The target was a bacterial DNA alkylation repair protein.

Target sequence: MRWLRQQISDAAVQRWARRNDLWWRRAALVATTVLNTKSHGGQGDTARTLAIATLLVADSEDMIVKALSWGLRCLAPWDPHAVELFLAQHDENLAARVKREVRNKLETGLKNPPMRT

Starting binder sequence: MSKEEVKKALSKALFLAVVAHIKSGGKGSSKILEKLDKIYELIDSDKLKEAFEIFEELRKEIPPSKELIDLMEKLAKYFKEN

The predicted pose of the binder on its target:
């Protein structure tokens, strides 16, 4: 099965995620959101999403951390249990921002719920 | 222009094309993303004749966006210099 309305193969997206160039790694994570967004024909795809996310769990680049949070938050409504397990499994390697934003999404439906101050 | 500079221009252009594809609801042309990926791989492997052939195809298909026009100019310069 191909990504982005069948334009890009699994192998290509996996290759992007492994490149040294952060723009390719960012593109790989952003591509996962298509699988998990109803308006783009997505029906939820835990396996493909977490395969890419796992390759990038320890990536500390700000653009990658933001994209990882976004990809996991898009998957969360489809498979909240798998996302919870992923956070637990990779707790030591995941950036704090990813864990905070994804947990907020899982618990409240919001990336940044209303907070004091 | 160095090989690394042109590769970075390609990677940024690919990212922006992915975002545009998502924003259009997945209705954009499929060929641009595939060709950018191929050009990147071929330049990285120093297969410049093959990369140039795909560049020529891409040039004929490009809708005018500022980012893609800028990329096309950089690629043309790179192929001329190498």

Nothing was tested at the bench: every structure and every effect on binding is a model's prediction.

Round 1 tried F15L/V18I/I22L, which came out behind the starting design in the prediction. All three positions lay on the binder's first helix. Phe15 had rested against the target's Trp23, Arg26 and Ala27, Val18 against its Trp16, and Ile22 against its Val30, Val34 and His40. The replacements were still hydrophobic, yet the variant could not be placed reliably on the target. Shape may therefore have mattered as well as greasiness, and the starting design remained the incumbent.

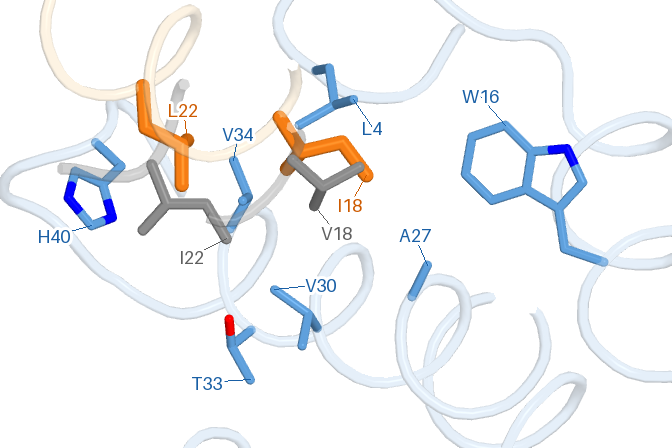
I22L and V18I are shown near target Trp16, Val30, Val34 and His40, with old side chains gray, new ones orange and target residues blue. Only one of the repeated predictions is pictured each time, with dashes for its possible hydrogen bonds; only those that persist from model to model count as bonds in the text.

In round 2, S11M/F15N/E34V fell far behind in the prediction. The binder's Ser11 had formed a hydrogen bond with target Asp21, while Glu34, on the second helix, had only grazed target Ile8. Methionine lacks serine's hydroxyl, and asparagine offers little of phenylalanine's flat, nonpolar surface. Either loss could have hurt, but no dependable structure emerged to tell them apart.

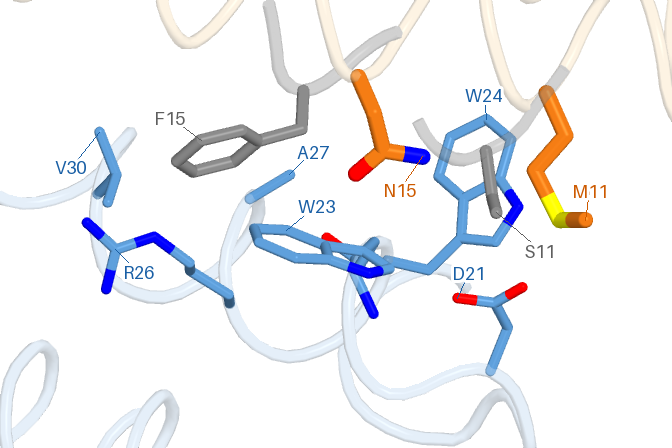
F15N and S11M appear beside target Asp21, Trp23, Trp24 and Arg26.

Round 3 made the single edit K12D, and the prediction put it far behind. Lys12, on the binder's first helix, had lain against target Trp23, and with aspartate there the complex had no clear arrangement. A lysine can lay its long carbon chain across an aromatic ring, so a short, negatively charged side chain was probably a poor substitute.

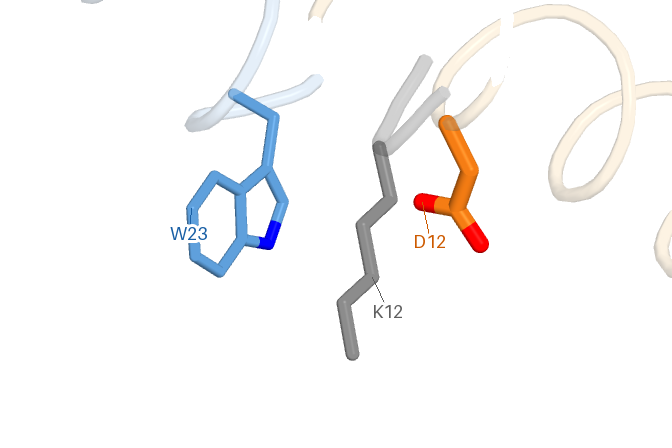
K12D is shown with target Trp23.

D37E, in round 4, came out ahead in the prediction and became the incumbent. From the binder's second helix, Glu37 did what aspartate had done: it formed salt bridges with the target's Arg15 and Arg19, hydrogen-bonded to its Trp16 and leaned on its Trp24. Elsewhere, the binder's loop residues Gly26 and Ser30 gained hydrogen bonds to target Gln7, while its His21 lost one to the backbone of target Leu4. The extra methylene may have let the acid reach the same partners while the binder settled more comfortably.

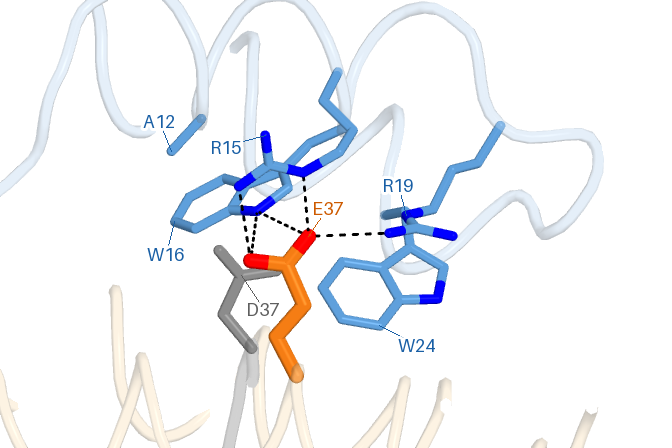
D37E is drawn among target Arg15, Trp16, Arg19 and Trp24.

Round 5 brought F15L/I22M/S29P, which landed far behind the new incumbent in the prediction, with no trustworthy placement. The binder gave up the Phe15 ring beside target Trp23 and the branched Ile22 beside target Leu4, Val30 and His40. Its Ser29 had hardly met target Gln7, though proline could have distorted the loop. The damage could not be assigned to any one edit.

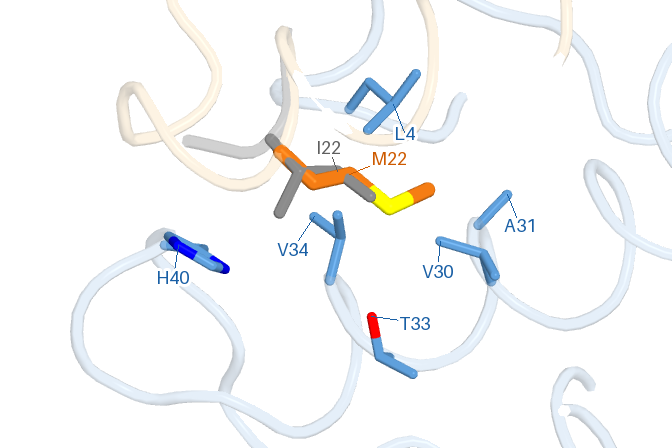
I22M, with the variant laid onto the earlier design's pose, is shown near target Leu4, Val30, Val34 and His40.

With K8R/V18L/V19E, round 6 came out about level in the prediction and was not kept. On the binder's first helix, Arg8 skimmed the target much as lysine had, position 18 traded target Trp16 for Ala27, and position 19 lost a faint touch on target Val30. The new glutamate made no lasting contact, which may be why its charge was tolerated.

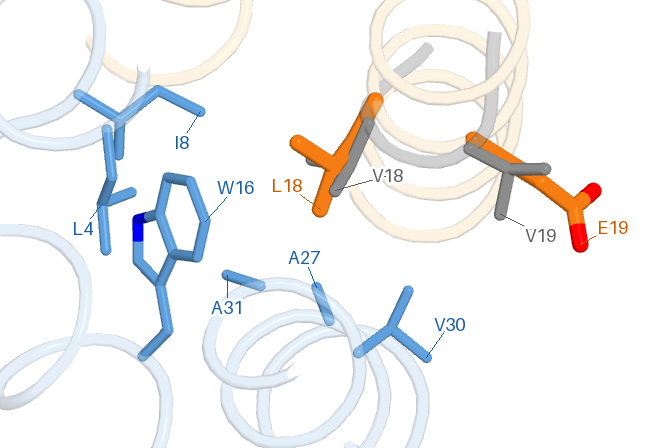
V18L and V19E appear with target Trp16, Ala27 and Val30.

Round 7 tested L14N, which moved ahead in the prediction and was carried forward. Leu14, on the binder's first helix, had touched the target's Trp16 and Trp24. Asparagine kept only the Trp24 contact, and binder Ser30 lost a hydrogen bond to the backbone of target Gln7. These contacts did not explain the gain, although a slightly smaller, polar side chain may have fitted better beside the two tryptophans.

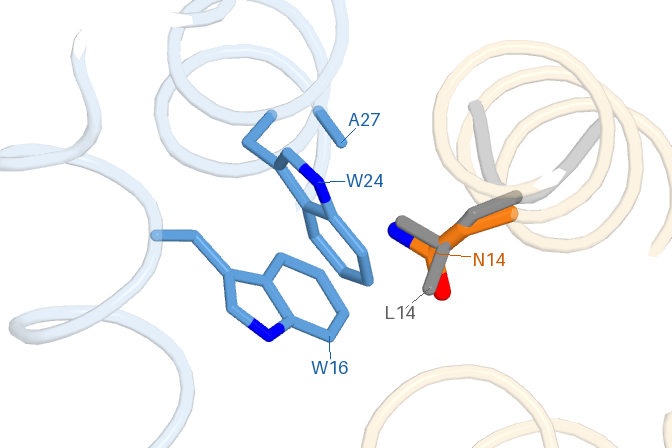
L14N is shown beside target Trp16, Trp24 and Ala27.

In round 8, F15D/S30V/Y40H trailed far behind in the prediction and gave no reliable complex. The binder's Ser30 had sat against target Gln7, and its Tyr40 against target Arg19 and Trp24. Aspartate at position 15 put a charge where phenylalanine had covered a largely nonpolar patch, a plausible cost. Every variant that replaced Phe15 had lost ground, though always in company with other edits.

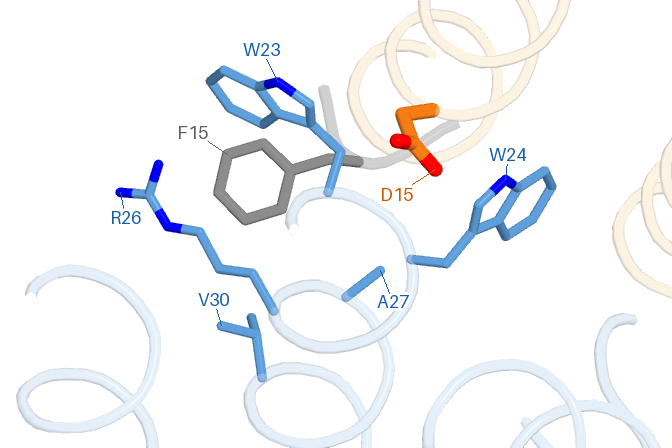
F15D, with the variant laid onto the earlier design's pose, is drawn near target Trp23, Arg26, Ala27 and Val30.

E41Y stood alone in round 9, and the prediction left it far behind. Glu41, on the binder's second helix, had formed salt bridges with the target's Arg15 and Arg19, whereas tyrosine found no stable partner. Aromatic rings can stack on arginines, but this pair seemed to call for a negative charge.

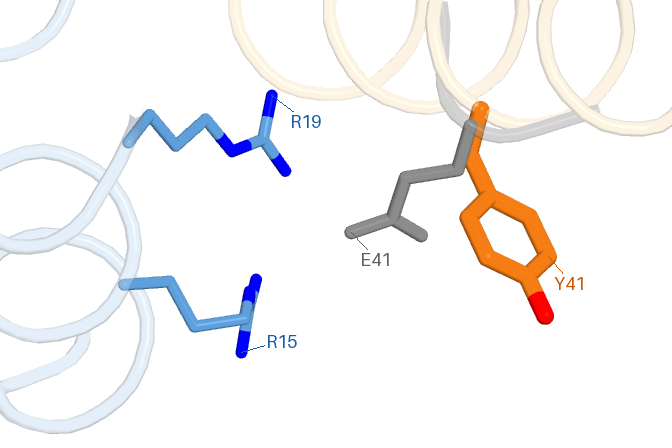
E41Y is shown with target Arg15 and Arg19.

Round 10 combined K8Y/S11R/G28Q and came out far behind in the prediction, without a well-defined binding position. The binder's Lys8 and Gly28 had been marginal to the interface, but its Ser11 had bonded to target Asp21 and nestled against target Trp24. Arginine might seem a natural partner for an aspartate, yet it may have been too bulky here. The other two edits could also have contributed.

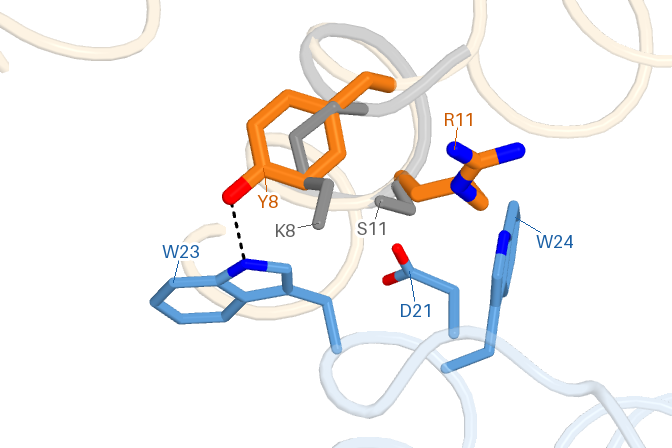
S11R and K8Y appear near target Asp21, Trp23 and Trp24.

For round 11 the edits were K8R/I22V/L33F, and they pulled ahead in the prediction, so all three entered the incumbent. Binder Arg8 now lay against target Trp23. Val22 gave up isoleucine's packing on the target's Val30, Val34 and His40 but retained the backbone hydrogen bond to that histidine. On the second helix, Phe33 reached target Leu4 and Trp16 in addition to Ile8. The binder's Val18 also gained contact with target Val30, and its Tyr40 a hydrogen bond to target Asp21. Broader coverage plausibly outweighed the lost packing, though no single edit could be credited.

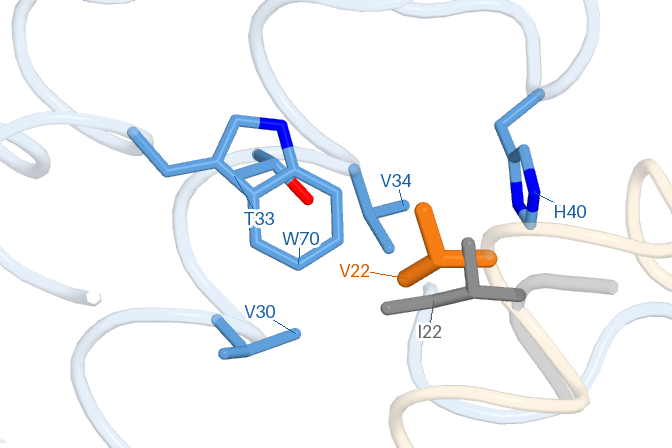
I22V is drawn with target Val30, Val34, His40 and Trp70.

Round 12 introduced S30T/F33H/E34D, which came out ahead in the prediction and was adopted. In the binder's loop, Thr30 made a backbone hydrogen bond to target Gln7, where serine had packed against it. His33 held on to target Ile8 and Trp16 but not Leu4, and Asp34 stayed at the fringe. The binder's Arg8 and Tyr40 both gained packing against target Asp21, and its Gly26 gained a backbone hydrogen bond to target Arg5. The benefit may have come from these small adjustments acting together.

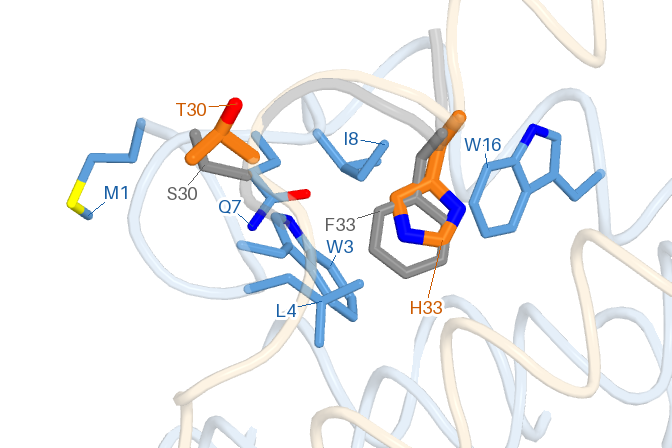
F33H and S30T are shown near target Leu4, Gln7, Ile8 and Trp16.

L36V/E37I/Y40F, in round 13, dropped far behind in the prediction. All three new side chains on the binder's second helix touched target Trp24. However, Ile37 lacked glutamate's salt bridges to target Arg15 and Arg19 and its hydrogen bond to target Trp16. Target Asp21 lost both the hydrogen bond from binder Tyr40 and a salt bridge from binder Arg8. Nonpolar contact apparently could not pay for so much lost polar pairing.

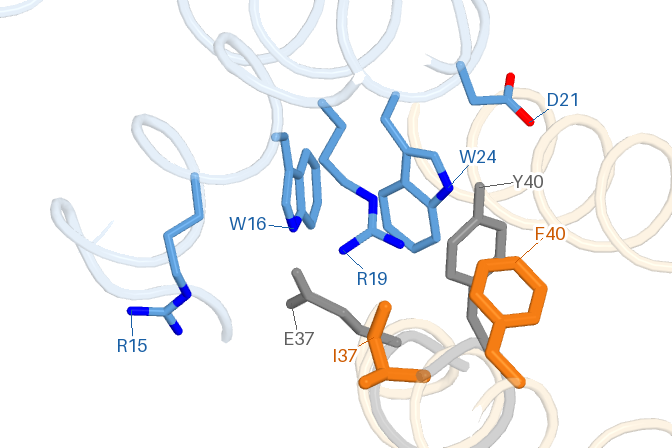
E37I and Y40F appear among target Arg15, Trp16, Arg19, Asp21 and Trp24.

Round 14 applied N14L, restoring the original residue, and the prediction placed it far behind. In the incumbent, Asn14 touched both Trp16 and Trp24 of the target, while leucine reached only Trp24. The binder's Val18 also lost contact with target Leu4 and Val30, and its Arg8 stopped packing against target Asp21. Leucine may have disturbed the seating of the first helix. Single edits in both directions now favored asparagine.

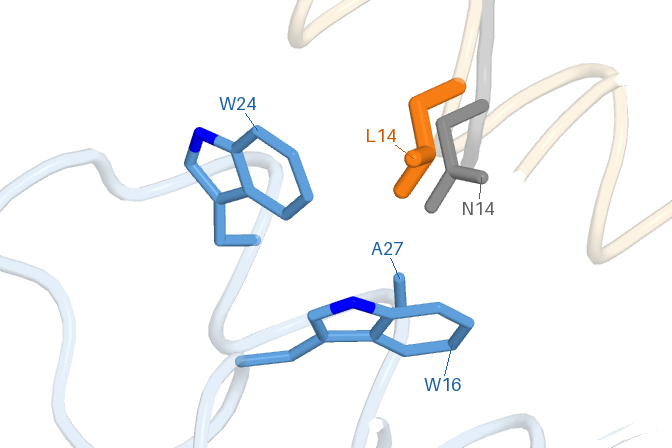
N14L is shown with target Trp16, Trp24 and Ala27.

In round 15, K7R came out neither ahead nor behind in the prediction, and the incumbent stood. Both lysine and arginine at this first-helix position merely brushed target Asp21. Binder Tyr40 picked up contact with target Arg19, but exchanging one positive residue for another at the rim seemed to matter little.

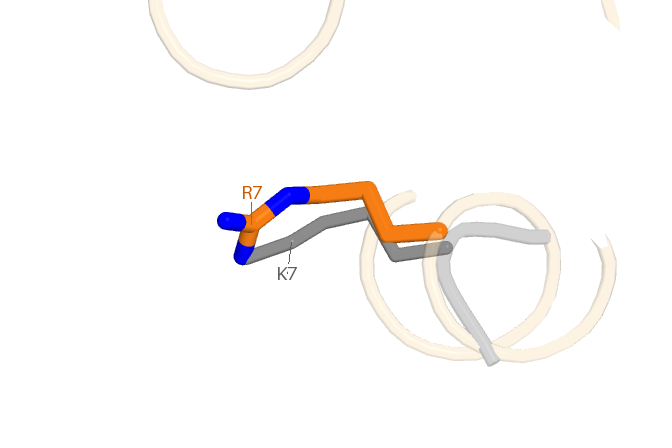
K7R is shown with no target residue near enough to draw.

Round 16, with G28P, ran about even in the prediction and was set aside. The binder's loop glycine had grazed target Gln7, and proline grazed target Arg5 and Gln6 instead. Target Arg5 lost packing from binder His21 and a backbone hydrogen bond from binder Gly26, suggesting that those contacts were dispensable.

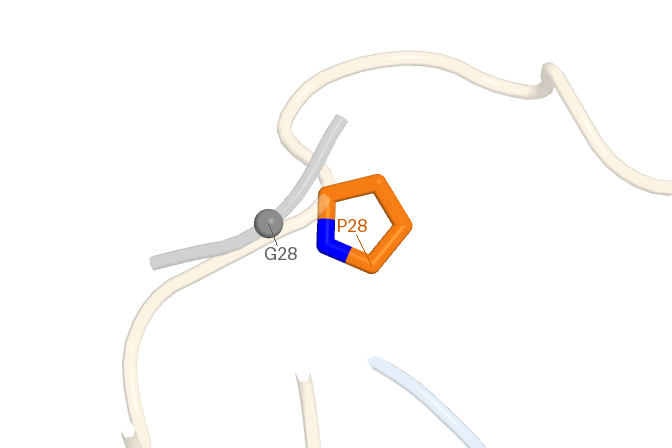
G28P appears without any target residue in drawing range.

S11T/V18F/H21M followed in round 17 and came out far behind in the prediction. Binder Thr11 touched target Trp23 and lacked serine's hydrogen bond to target Asp21. Val18 had fitted among the target's Leu4, Trp16, Val30 and Ala31, whereas Phe18 met its Ile8, Ala31 and Val34. Met21 lost histidine's hold on target Leu4 and Arg5. The whole binder shifted, parting its Arg8 from target Asp21 and its Lys12 from target Trp23. One possible cause was a ring too large for the space valine had filled.

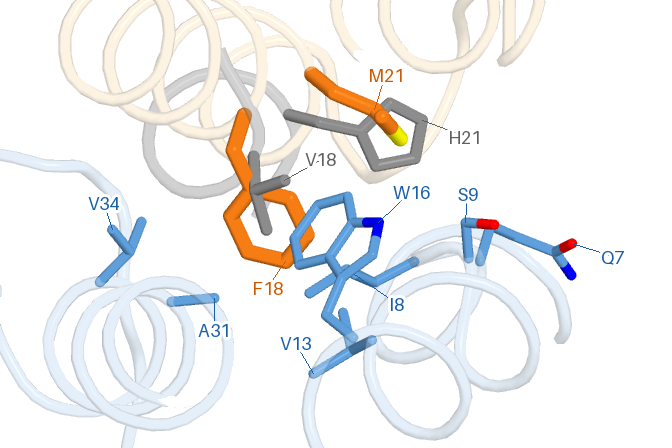
V18F and H21M, with the old binder laid onto the new pose, are drawn near target Gln7, Ile8, Trp16, Ala31 and Val34.

Round 18 tried G28T, which stayed roughly level with the incumbent in the prediction and was not retained. Threonine made no persistent contact where glycine had only skimmed target Gln7. As with proline, this binder loop position seemed to contribute little.

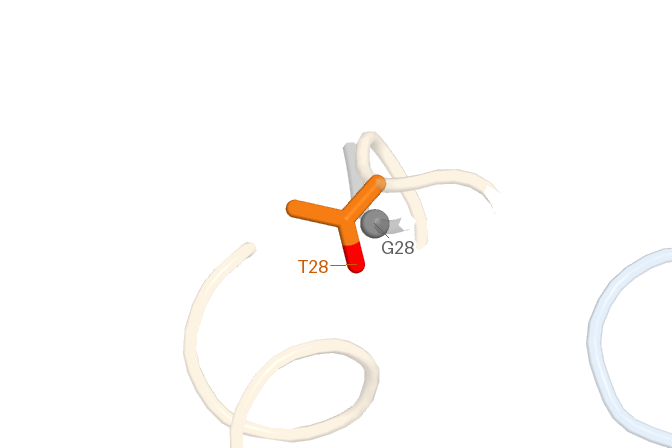
G28T is shown with no target residue close enough to include.

In round 19, S11Y/H33L/E37D was far behind in the prediction. Binder Tyr11 lay against target Trp23 and Ala27 without bonding to Asp21, and binder Leu33 kept target Trp16 but lost Ile8. Asp37 still paired with the target's Arg15 and Arg19 but no longer engaged its Trp16 or Trp24. The binder shifted again, losing the Arg8 and Lys12 contacts described in round 17. Both shifted variants had replaced Ser11, hinting that this small residue helped to position the helix.

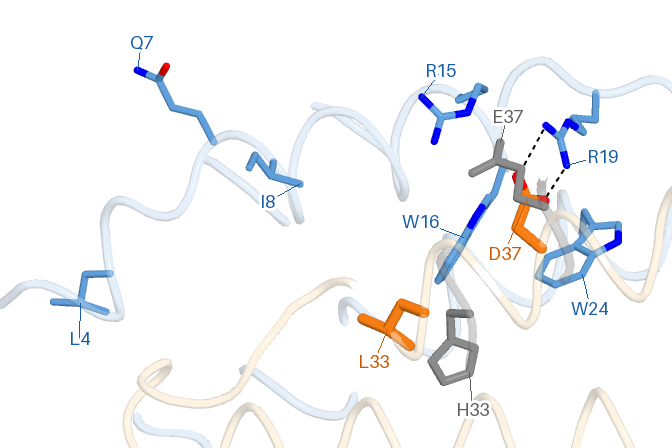
E37D and H33L appear with target Ile8, Arg15, Trp16, Arg19 and Trp24.

The best design overall was the incumbent from round 12, which came out far ahead of the start in the prediction and had a confidently modelled interface. It differed from the starting binder by K8R/L14N/I22V/S30T/L33H/E34D/D37E.

Final binder sequence: MSKEEVKRALSKANFLAVVAHVKSGGKGSTKIHDKLEKIYELIDSDKLKEAFEIFEELRKEIPPSKELIDLMEKLAKYFKEN

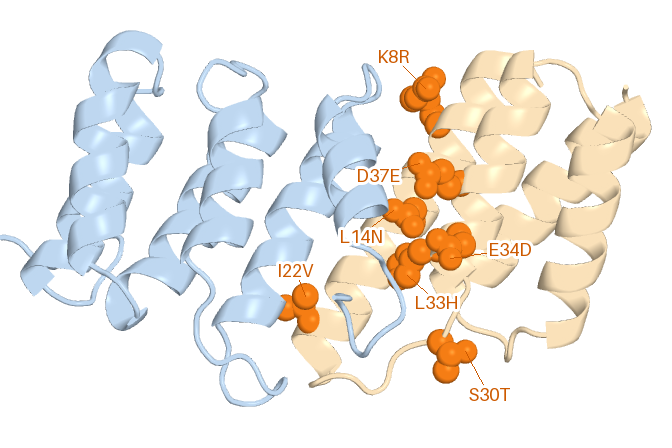
The whole final complex is shown with the target pale blue, the binder pale orange and the side chains that differ from the start as orange spheres.

Against this target, the predictions favored a binder that covered the target's Trp16, Trp23 and Trp24 while pairing with the charges around them. The clearest evidence came from single edits to the binder: glutamate at 37 and 41 facing the target's Arg15 and Arg19 patch, asparagine rather than leucine at 14, and lysine rather than aspartate at 12. Combined edits gave less direct support to a small serine at 11, with arginine at 8 and tyrosine at 40, around target Asp21. They also pointed to phenylalanine at binder position 15, compact side chains at 18 and 22, and a ring such as histidine at 33, while positions 7 and 28 tolerated the single edits tried. The predictions argued against removing the acids at 37 and 41, giving up the ring at 15, enlarging position 11 or putting a bulky ring at 18, and against assuming that a more hydrophobic interface would bind better.